Researcher: One leucine near the end of a target helix stands out, because five residues of the starting binder gather around it. Which proteins are these?

Modeller: The target is 3,4-dihydroxy-2-butanone 4-phosphate synthase from Myxococcota, an enzyme of riboflavin biosynthesis; the sequence may be one domain of it. The binder is an 88-residue minibinder. Every structure and every binding outcome discussed here comes from computational prediction, not from an experiment.

Target sequence: MTQEPFSPIEEVIEELQAGKMIILVDDEDRENEGDFVVAAEFVTAEMIVQMNRYASGIITVPMPPERLRDLNIDLMVQDNVESMCTAFTVTVDAKDDISTGSSAIDRATTIRKLADPNSTARDFVRPGHVNPLRTQKGGVLKRAGHTEASSDLLRLAGLQPVAVLCEIMEDDGEMSRVPDLARLAKKMDLKLATIADLIRYRRRTEKLIEKNGQEELKTDYGTFEVHHYQSLVDDGHYTAFVVGDLSQEGASLVRMHAASITKDLLSSLDPNKDDAFHASLKMIADEGRGVLLYIEKMKRQSSRIPPDERDYGIGAQILSELGVTDLRLITNNPIKRAGLEGFGLRIVENVPVVS

Starting binder sequence: MNVYEKFKELIRENEEMFADFVLDFLKKIKERGLENIDNEEFLDEMFEEFKKLYEEYGFDIEFTDEDLEVLKEKVVRYLKLRYVVLKR

Backbone model:
């Protein structure tokens, strides 16, 4: 749920479609970096002047790697040791329609040409006064930064995914906090959004998985239909062990099992109980209707997203594709399951692991 | 101390070492063939490597022969399902 002072992502998309600026914030829990964002195709000299007045950061232009390749704009540093590092390219100016290239008018001209699908590599000189940034493939779901988030918002808005980005700083050079950014947003009549809300929006509305296969597996507990899934946004692998028809009326037993070799083996050594993995499979097989979702190699792609929300968002999409609506959740920790309800899944019962 | 308590103490300080050992174990199963996952000579070899490894890391609690038999059983059970079923 979107909370004050932030706007729903749908409203933020509408603002960007209308050619308006927004303020985008990366962490509502701590000191925050807030950036002005506008579509490069709509940028004006006046907007650049406004950014310079209220912000002291460098104006940058995030864009997809395929766009940079089409324009023959190379990275500034060839050996980028971390995928989380901001990927600056060489600077550019428009070849024509500018004077020196440094004025707000000239930079706006260059930026609009970077967004123009009719532009070619020959329309730019290198170096210049405009700083492109390369986005990561997968966008904010792969790298949770303003660079990726701004480009993602424009793509979702149906605009060229080329953004104008400028960090907002206080007069003393310290990062602006949310109350200050909210006051500035109100003063300038701009909407305020978070990267975390954008990540939640994309996870709710986009296809995040690819089915890679299906087979029958006979075990000592019974026969399972096994479905293999690959995450489209990280290195995650998901395996669904299914018994029965999950799309029929009624609730299904569901276990969301995050794989950990050490924790699973430790649990299996406990003399007082069976491990949760095998115990849950037995429960599901005995019931004759249910699924265990085995979740491997869960990488955190953003430190701003709580792990349990990320872990269950992708899994919820799989459960929905398998036909689950009402579920009886096998867990000893029932308070941690809020993320499933956003996918049209309803927890009707929490069932402890029985060993 | 039973094997559960010994293992719990081991991973408290050495979780990454044990995880690396299991990944190496899986690699060797893949190279030799999955039918070797419960071969006694192979298991003895892997668990002798385990003993050398935790001694190298300075873990001073000894796993007895009985402890190792329980650990072998549980590791084989876990890896069979994970590796054969998950195509890993």
């Amino acid at each position: 749920m979107t909370q004050e002072p932030f706007s729903p992502i749908e409203e933020v998309i509408e603002e960007l479609q209308a050619g308006k600026m927004i303020i985008l914030v990366d962490d509502e829990d701590r000191e925050n970096e807030g950036d002005f964002v506008v579509a490069a195709e709509f940028v004006t000299a006046e907007m650049i002047v406004q950014m310079n007045r209220y912000a002291s950061g460098i104006i940058t232009v995030p864009m997809p790697p395929e766009r940079l390749r089409d324009l023959n704009i190379d990275l500034m540093v060839q050996d980028n040791v971390e995928s989380m590092c901001t990927a600056f390219t060489v600077t550019v100016d428009a070849k024509d329609d500018i004077s020196t290239g440094s004025s707000a008018i000239d930079r706006a001209t260059t930026i609009r040409k970077l967004a123009d699908p009719n532009s070619t590599a020959r329309d730019f000189v290198r170096p210049g006064h405009v700083n492109p940034l390369r986005t990561q493939k997968g966008g904010v779901l792969k790298r949770a930064g303003h660079t990726e988030a701004s480009s993602d918002l424009l793509r979702l808005a149906g605009l060229q995914p080329v953004a104008v980005l400028c960090e907002i700083m206080e007069d003393d050079g310290e990062m602006s906090r949310v109350p200050d950014l909210a006051r500035l947003a109100k003063k300038m009549d701009l909407k305020l959004a978070t990267i975390a809300d954008l990540i939640r929006y994309r996870r709710r509305t986009e296809k995040l998985i690819e089915k890679n296969g299906q087979e029958e597996l006979k075990t000592d507990y019974g026969t399972f239909e096994v479905h293999h899934y690959q995450s489209l946004v990280d290195d995650g692998h998901y395996t669904a062990f299914v018994v029965g028809d999950l799309s029929q009326e009624g609730a299904s037993l569901v276990r969301m099992h995050a794989a950990s070799i050490t924790k699973d083996l430790l649990s299996s050594l406990d003399p007082n109980k069976d491990d949760a993995f095998h115990a849950s499979l037995k429960m599901i097989a005995d019931e004759g209707r249910g699924v265990l979702l085995y979740i491997e190699k869960m990488k955190r792609q953003s430190s701003r997203i709580p792990p349990d929300e990320r872990d269950y968002g992708i899994g919820a999409q799989i459960l929905s594709e398998l036909g689950v609506t009402d579920l009886r959740l096998i867990t000893n920790n029932p308070i941690k399951r809020a993320g499933l309800e956003g996918f049209g899944l309803r927890i009707v019962e929490n069932v402890p692991v029985v060993s | 101390m039973n094997v559960y308590e010994k293992f719990k103490e081991l991973i408290r300080e050495n979780e990454e070492m044990f995880a690396d050992f299991v990944l190496d174990f899986l690699k060797k199963i893949k190279e030799r063939g999955l039918e070797n996952i419960d071969n006694e000579e192979f298991l003895d070899e892997m668990f002798e490597e385990f003993k050398k490894l935790y001694e190298e890391y300075g873990f001073d609690i000894e796993f007895t022969d009985e402890d190792l038999e329980v650990l072998k059983e549980k590791v084989v059970r876990y890896l069979k399902l994970r590796y054969v079923v998950l195509k890993r």

Researcher: So the leucine is the target's Leu269. What surrounds it?

Modeller: The binder's Val3, Tyr4, Phe7, Leu71 and Lys74 all touch it. Nearby, helices 1 and 2 of the binder cover the target's Ile261, Thr262, Leu265 and Leu266. Farther along, the end of binder helix 4 is rich in charge: Arg77 pairs with the target's Asp274 and Asp275, Arg82 with Glu296, and Lys87 with Glu215. Arg88, just past the helix, hydrogen-bonds to His237.

Researcher: Start with L71Q. Leu71 is on binder helix 4 and rests against the target's Leu269. What does a polar side chain of similar length do there?

Modeller: The mutation is predicted to destabilize the complex, so the working design stays as it is. Gln71 still reaches Leu269, but a polar amide probably suits that nonpolar neighbour less well than leucine does. Elsewhere, the Lys74 side chain gains a hydrogen bond to the backbone of Asp270 and Leu23 meets Ile261, while Tyr78 loses its hydrogen bond to Tyr294 and Val3 its contact with Leu269.

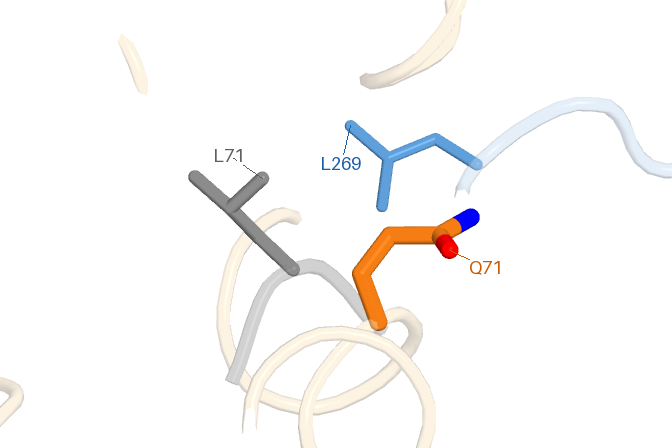
L71Q with the target's Leu269, the old binder laid onto the new pose; the old side chain is gray, the new one orange and the target's residues blue. Throughout, dashed lines are the polar contacts of just the one model drawn; the discussion ignores those that don't recur across predictions.

Researcher: Next, E15R, at the beginning of binder helix 2. Glu15 hydrogen-bonds to the target's Thr262 and lies against it. Does reversing the charge matter?

Modeller: Hardly: E15R is predicted to be tolerated, with next to no change in binding, and the working design is kept. Arg15 settles into no lasting contact with the target, and Val3 and Phe7 lose their contacts with Leu269 and Leu265. Since the outcome barely moves, the Glu15 hydrogen bond probably contributes little on balance.

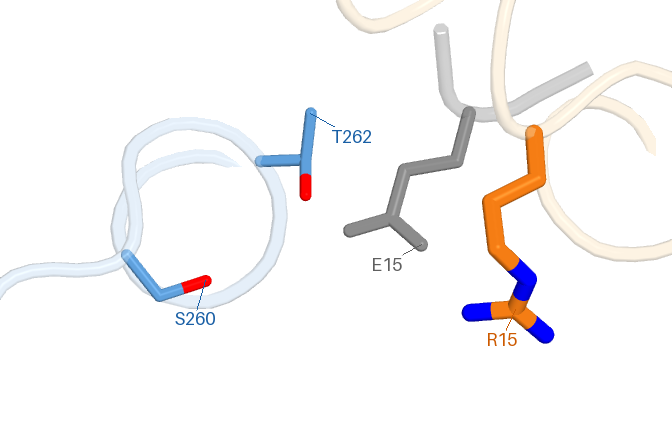
E15R with the target's Ser260 and Thr262.

Researcher: Now V85D. Val85 sits near the end of binder helix 4, only lightly in contact with the target's His228 and Phe241. What does a negative charge do at that spot?

Modeller: V85D is predicted to be severely damaging, and the working design does not change. The model cannot place Asp85 with any certainty, so there are no new contacts to read. The likely reason is charge: an acid is costly beside an aromatic residue such as Phe241, with the target's Glu215 and Glu296 also in this region.

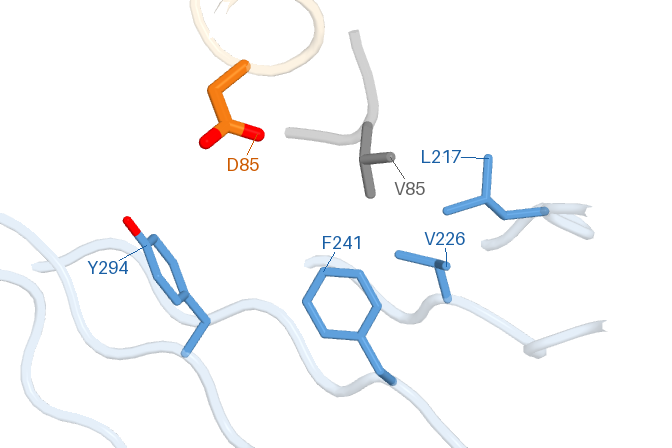
V85D, laid onto the earlier design's pose, with the target's Leu217, Val226, Phe241 and Tyr294.

Researcher: The same position can stay nonpolar but grow. V85M replaces that light valine contact with a longer, flexible side chain. Is that any better?

Modeller: Not than valine: V85M is predicted to destabilize the complex, though less drastically than V85D, and the valine stays. Met85 does make fuller contact, with Phe241 and Tyr294, while Val3 loses Leu269. More contact has not meant better predicted binding; the extra bulk may simply fit poorly.

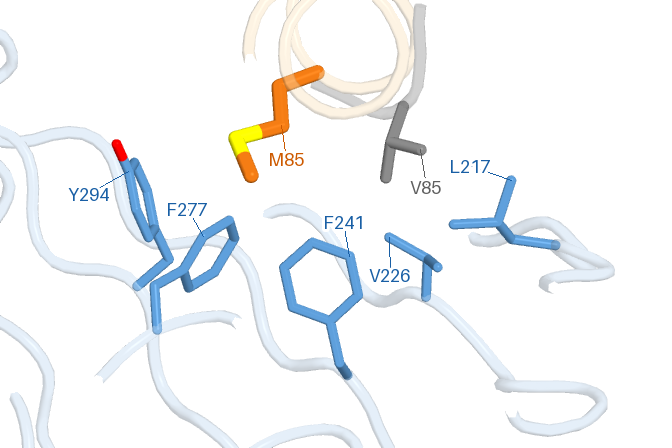
V85M with the target's Leu217, Val226, Phe241, Phe277 and Tyr294.

Researcher: Then R88M, at the binder's last residue, in the loop after helix 4. Arg88 hydrogen-bonds to the target's His237 and lies against it. Can methionine stand in?

Modeller: It is predicted to be damaging, so Arg88 remains. Met88 finds no stable partner on the target, and Val3 again loses Leu269. Methionine has neither the charge nor the hydrogen-bonding ability of arginine, which probably accounts for the loss at a site offering His237 and, close by, Glu296.

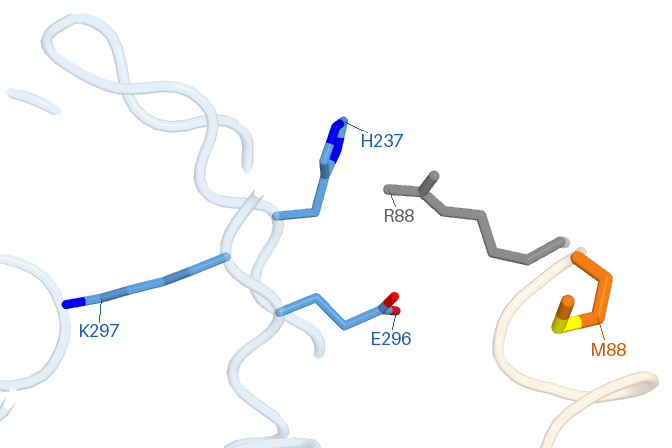
R88M with the target's His237, Glu296 and Lys297.

Researcher: Back to position 85 with V85Q, polar but uncharged. The valine being replaced still has only its light contact with His228 and Phe241. What happens?

Modeller: V85Q is predicted to destabilize the complex, and the working design stands. Gln85 is not placed with confidence, so its contacts cannot be described. Polarity is a plausible cause, as an amide gains little from the nonpolar and aromatic side chains around it.

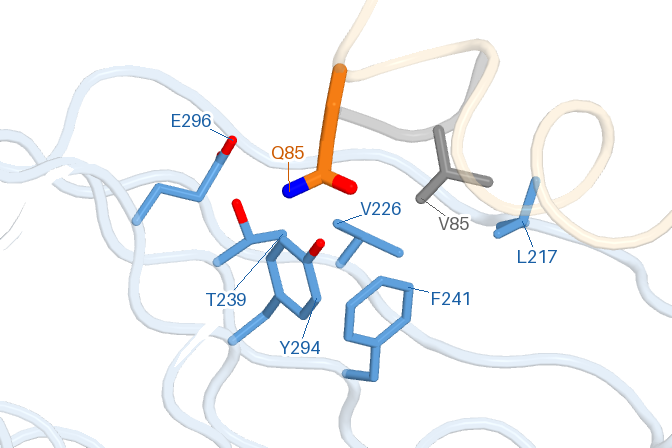
V85Q, laid onto the earlier design's pose, with the target's Leu217, Val226, Thr239, Phe241, Tyr294 and Glu296.

Researcher: A19S is a smaller step. Ala19 is on binder helix 2 and just grazes the target's Thr262. What does adding one hydroxyl do?

Modeller: A19S is predicted to stabilize the complex, a clear gain, so Ser19 is carried forward. Ser19 itself still only grazes Thr262. The larger differences lie elsewhere: Arg82 now forms a salt bridge with Asp264 and lies against Phe277, and Leu81 reaches Thr219, while Glu15 lets go of Thr262 and Phe18 of Leu265. A small polar residue plausibly suits a threonine neighbour, but the contacts do not fully explain the gain.

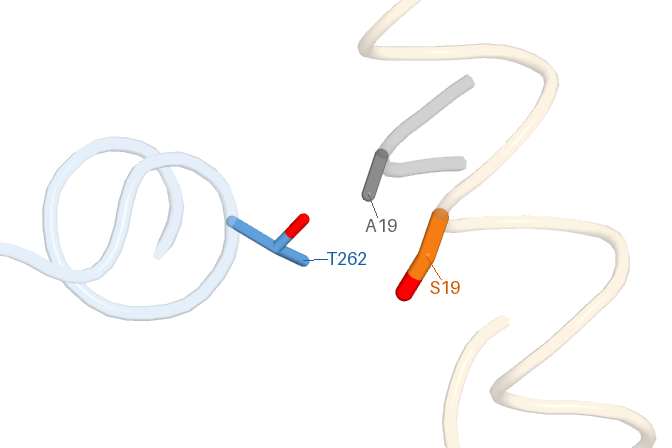
A19S with the target's Thr262.

Researcher: With Ser19 in place, consider Y4H. Tyr4, on binder helix 1, covers the target's Leu266, Leu269, Asp270 and Pro271. Histidine is also aromatic, but smaller and more polar. Is it enough?

Modeller: No. Y4H is predicted to be severely damaging, and Tyr4 stays. His4 hydrogen-bonds to Asp270 and sits against Lys273, but the leucines and the proline are gone from its contacts. The whole pose shifts too: Phe7 trades Leu265 for Asp270, Lys8 leaves Leu266, Lys74 leaves Leu269, and Val22 moves onto Leu265 and Leu266. The likely reason is that one polar contact does not repay the lost nonpolar surface.

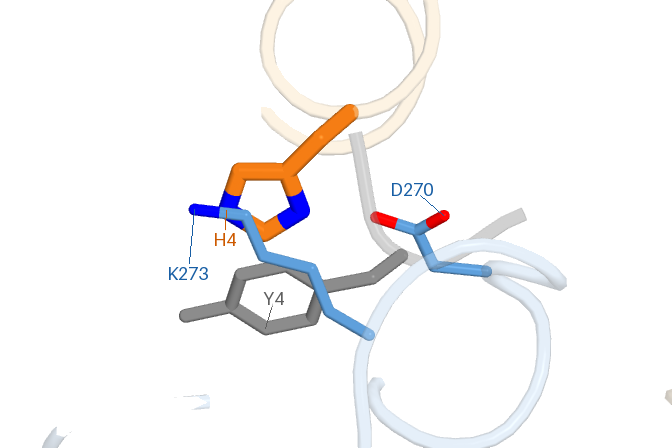
Y4H with the target's Asp270 and Lys273, the old binder laid onto the new pose.

Researcher: Y78F removes a single hydroxyl. In the working design Tyr78, in the middle of binder helix 4, lies against the target's Asp264 and Leu265. At the start it also had a hydrogen bond to Tyr294. Is the hydroxyl worth keeping?

Modeller: The predictions say not. Y78F is predicted to be advantageous, again a clear gain, and Phe78 joins Ser19 in the working design. Phe78 keeps both contacts. The hydrogen bond to Tyr294 was already absent from the working design's pose, so the hydroxyl probably had little to offer beside Leu265. Arg82 gains a salt bridge with Asp275, whereas the Arg77 backbone loses a hydrogen bond to His278 and Leu81 loses Leu281.

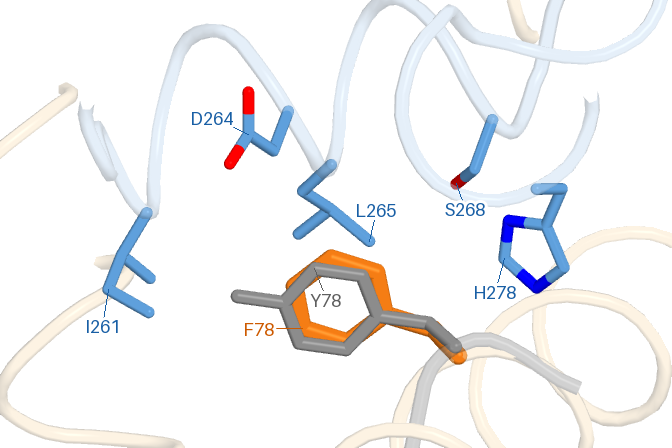
Y78F with the target's Ile261, Asp264, Leu265, Ser268 and His278.

Researcher: Position 85 comes up again, in this newer background. Val85 now rests on the target's Thr239 and Tyr294. What about V85W, the largest side chain of all?

Modeller: V85W is predicted to be severely damaging, and the valine is retained. Trp85 holds no steady contact with the target. Its neighbour Val84 comes away from Glu215 and Phe241, and Arg82 loses its salt bridge with Asp275. Size is the likely trouble: the indole seems too big for the space valine fills.

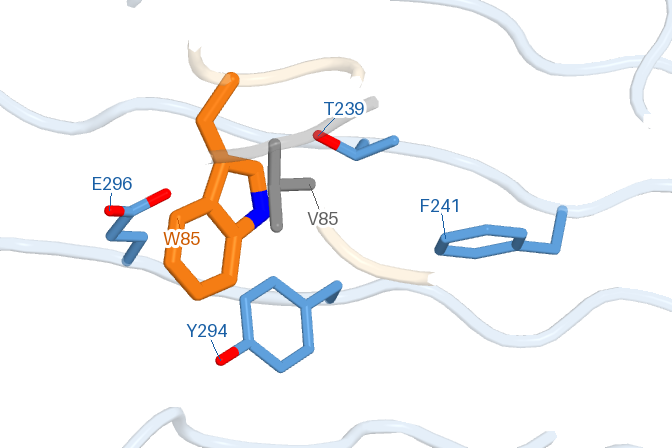
V85W with the target's Thr239, Phe241, Tyr294 and Glu296.

Researcher: Position 19 can be pushed further. S19E swaps the serine that grazes Thr262 for a longer, charged side chain. How does it compare with the working design?

Modeller: It is predicted to be tolerated, with binding practically level, so Ser19 stays. Glu19 lies more fully against Thr262 than serine does, yet that brings no predicted benefit. This edge of the interface is probably open enough to accept either size.

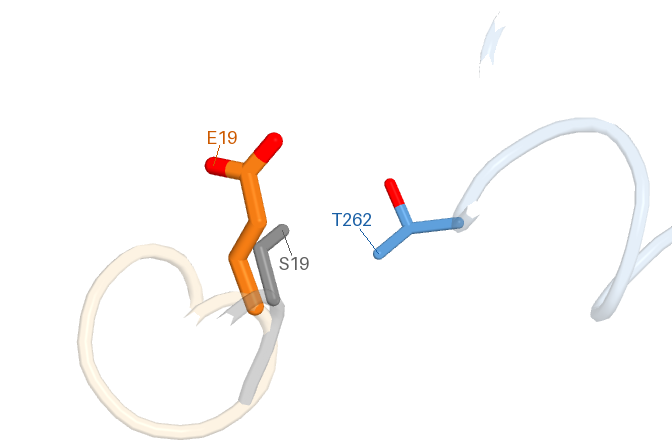
S19E with the target's Thr262.

Researcher: L81P looks riskier on paper, since proline often disturbs a helix. Leu81, late in binder helix 4, touches the target's Thr219 and His278. How does the complex respond?

Modeller: It is predicted to be stabilized, a clear gain, and Pro81 enters the working design alongside Ser19 and Phe78. Pro81 keeps His278 and exchanges Thr219 for Phe277, and the Arg77 backbone regains its hydrogen bond to His278. Proline is nonpolar, which suits Phe277, but so is leucine, so the contacts leave the size of the gain partly unexplained.

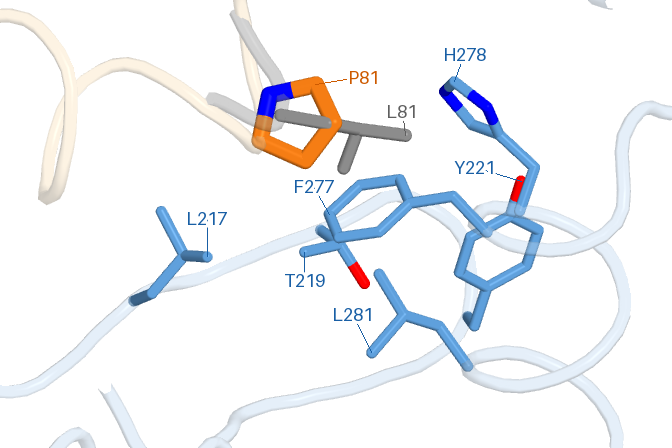
L81P with the target's Leu217, Thr219, Tyr221, Phe277, His278 and Leu281.

Researcher: Next is I11Y, on binder helix 1, where Ile11 touches the target's Thr262 and Leu266. Does a larger aromatic ring help?

Modeller: It neither helps nor hurts noticeably: I11Y is predicted to be tolerated, and Ile11 is kept. Tyr11 holds on to Leu266 but gives up Thr262. Val3 loses Leu269, Phe7 loses Leu265, and Arg77 loses its hydrogen bond to Tyr221. The ring can still cover a leucine, which may be why the position accepts it.

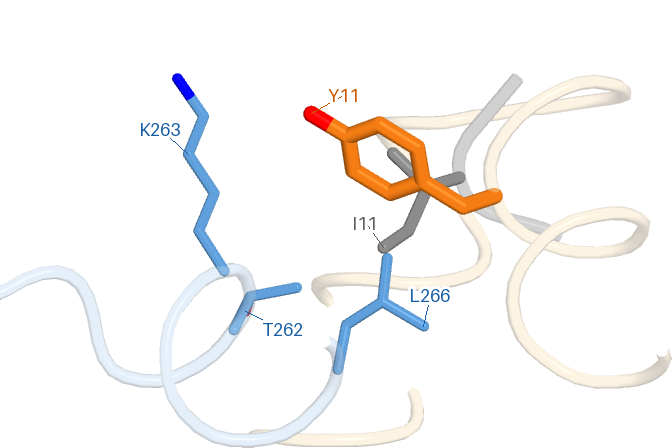
I11Y with the target's Thr262, Lys263 and Leu266.

Researcher: And L26A, farther along binder helix 2, where Leu26 makes only slight contact with the target's Ile261?

Modeller: L26A is predicted to destabilize the complex, so Leu26 stays. Ala26 is too short to keep a steady contact, and Arg77 loses its hydrogen bond to Tyr221. Losing nonpolar bulk near Ile261 is the probable cause, though so slight a contact may not be the whole story.

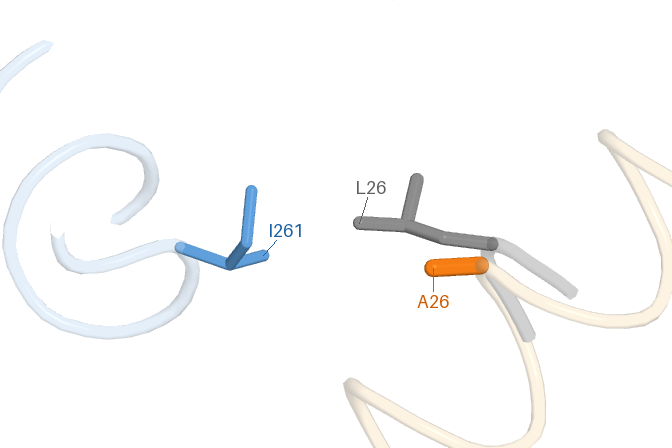
L26A with the target's Ile261.

Researcher: That was the last variant. Which design comes out best?

Modeller: The one carrying A19S, Y78F and L81P. Each was an improvement on the design before it, and together they give a predicted complex far more stable than the starting one.

Best design sequence: MNVYEKFKELIRENEEMFSDFVLDFLKKIKERGLENIDNEEFLDEMFEEFKKLYEEYGFDIEFTDEDLEVLKEKVVRFLKPRYVVLKR

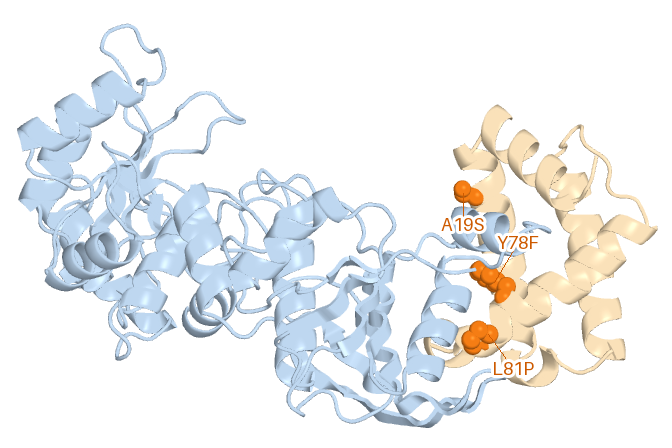
The whole final complex, target pale blue and binder pale orange, with the side chains that differ from the start shown as orange spheres.

Researcher: What, then, does this target want from a binder?

Modeller: The predictions favor a nonpolar face over the target's Leu265, Leu266 and Leu269. In the best design Val3, Tyr4, Phe7, Ile11, Leu71 and Phe78 supply it. Tyr4 looks the most demanding of those tested, since histidine fails badly; Leu71 should stay nonpolar, while position 11 accepts isoleucine or tyrosine. At 78, phenylalanine is preferred to tyrosine.

Researcher: And around the edges?

Modeller: Position 85 favors valine: acidic, polar, longer and much larger replacements all lose, so neither size nor polarity alone explains it. Position 88 favors arginine over methionine; in the final pose Arg88 pairs with Glu296 and hydrogen-bonds to His228. Arg77, Arg82 and Lys87 also face acids, Asp274, Asp264 and Glu215, so positive charge seems fitting there, although none of the three was varied. Near Thr262 there is more freedom: position 15 accepts glutamate or arginine, and at 19 serine beats alanine while glutamate does about as well as serine. Leu26 is better kept than trimmed. Proline at 81 is favored here, but with its cause unclear it is a result for this helix, not a general rule.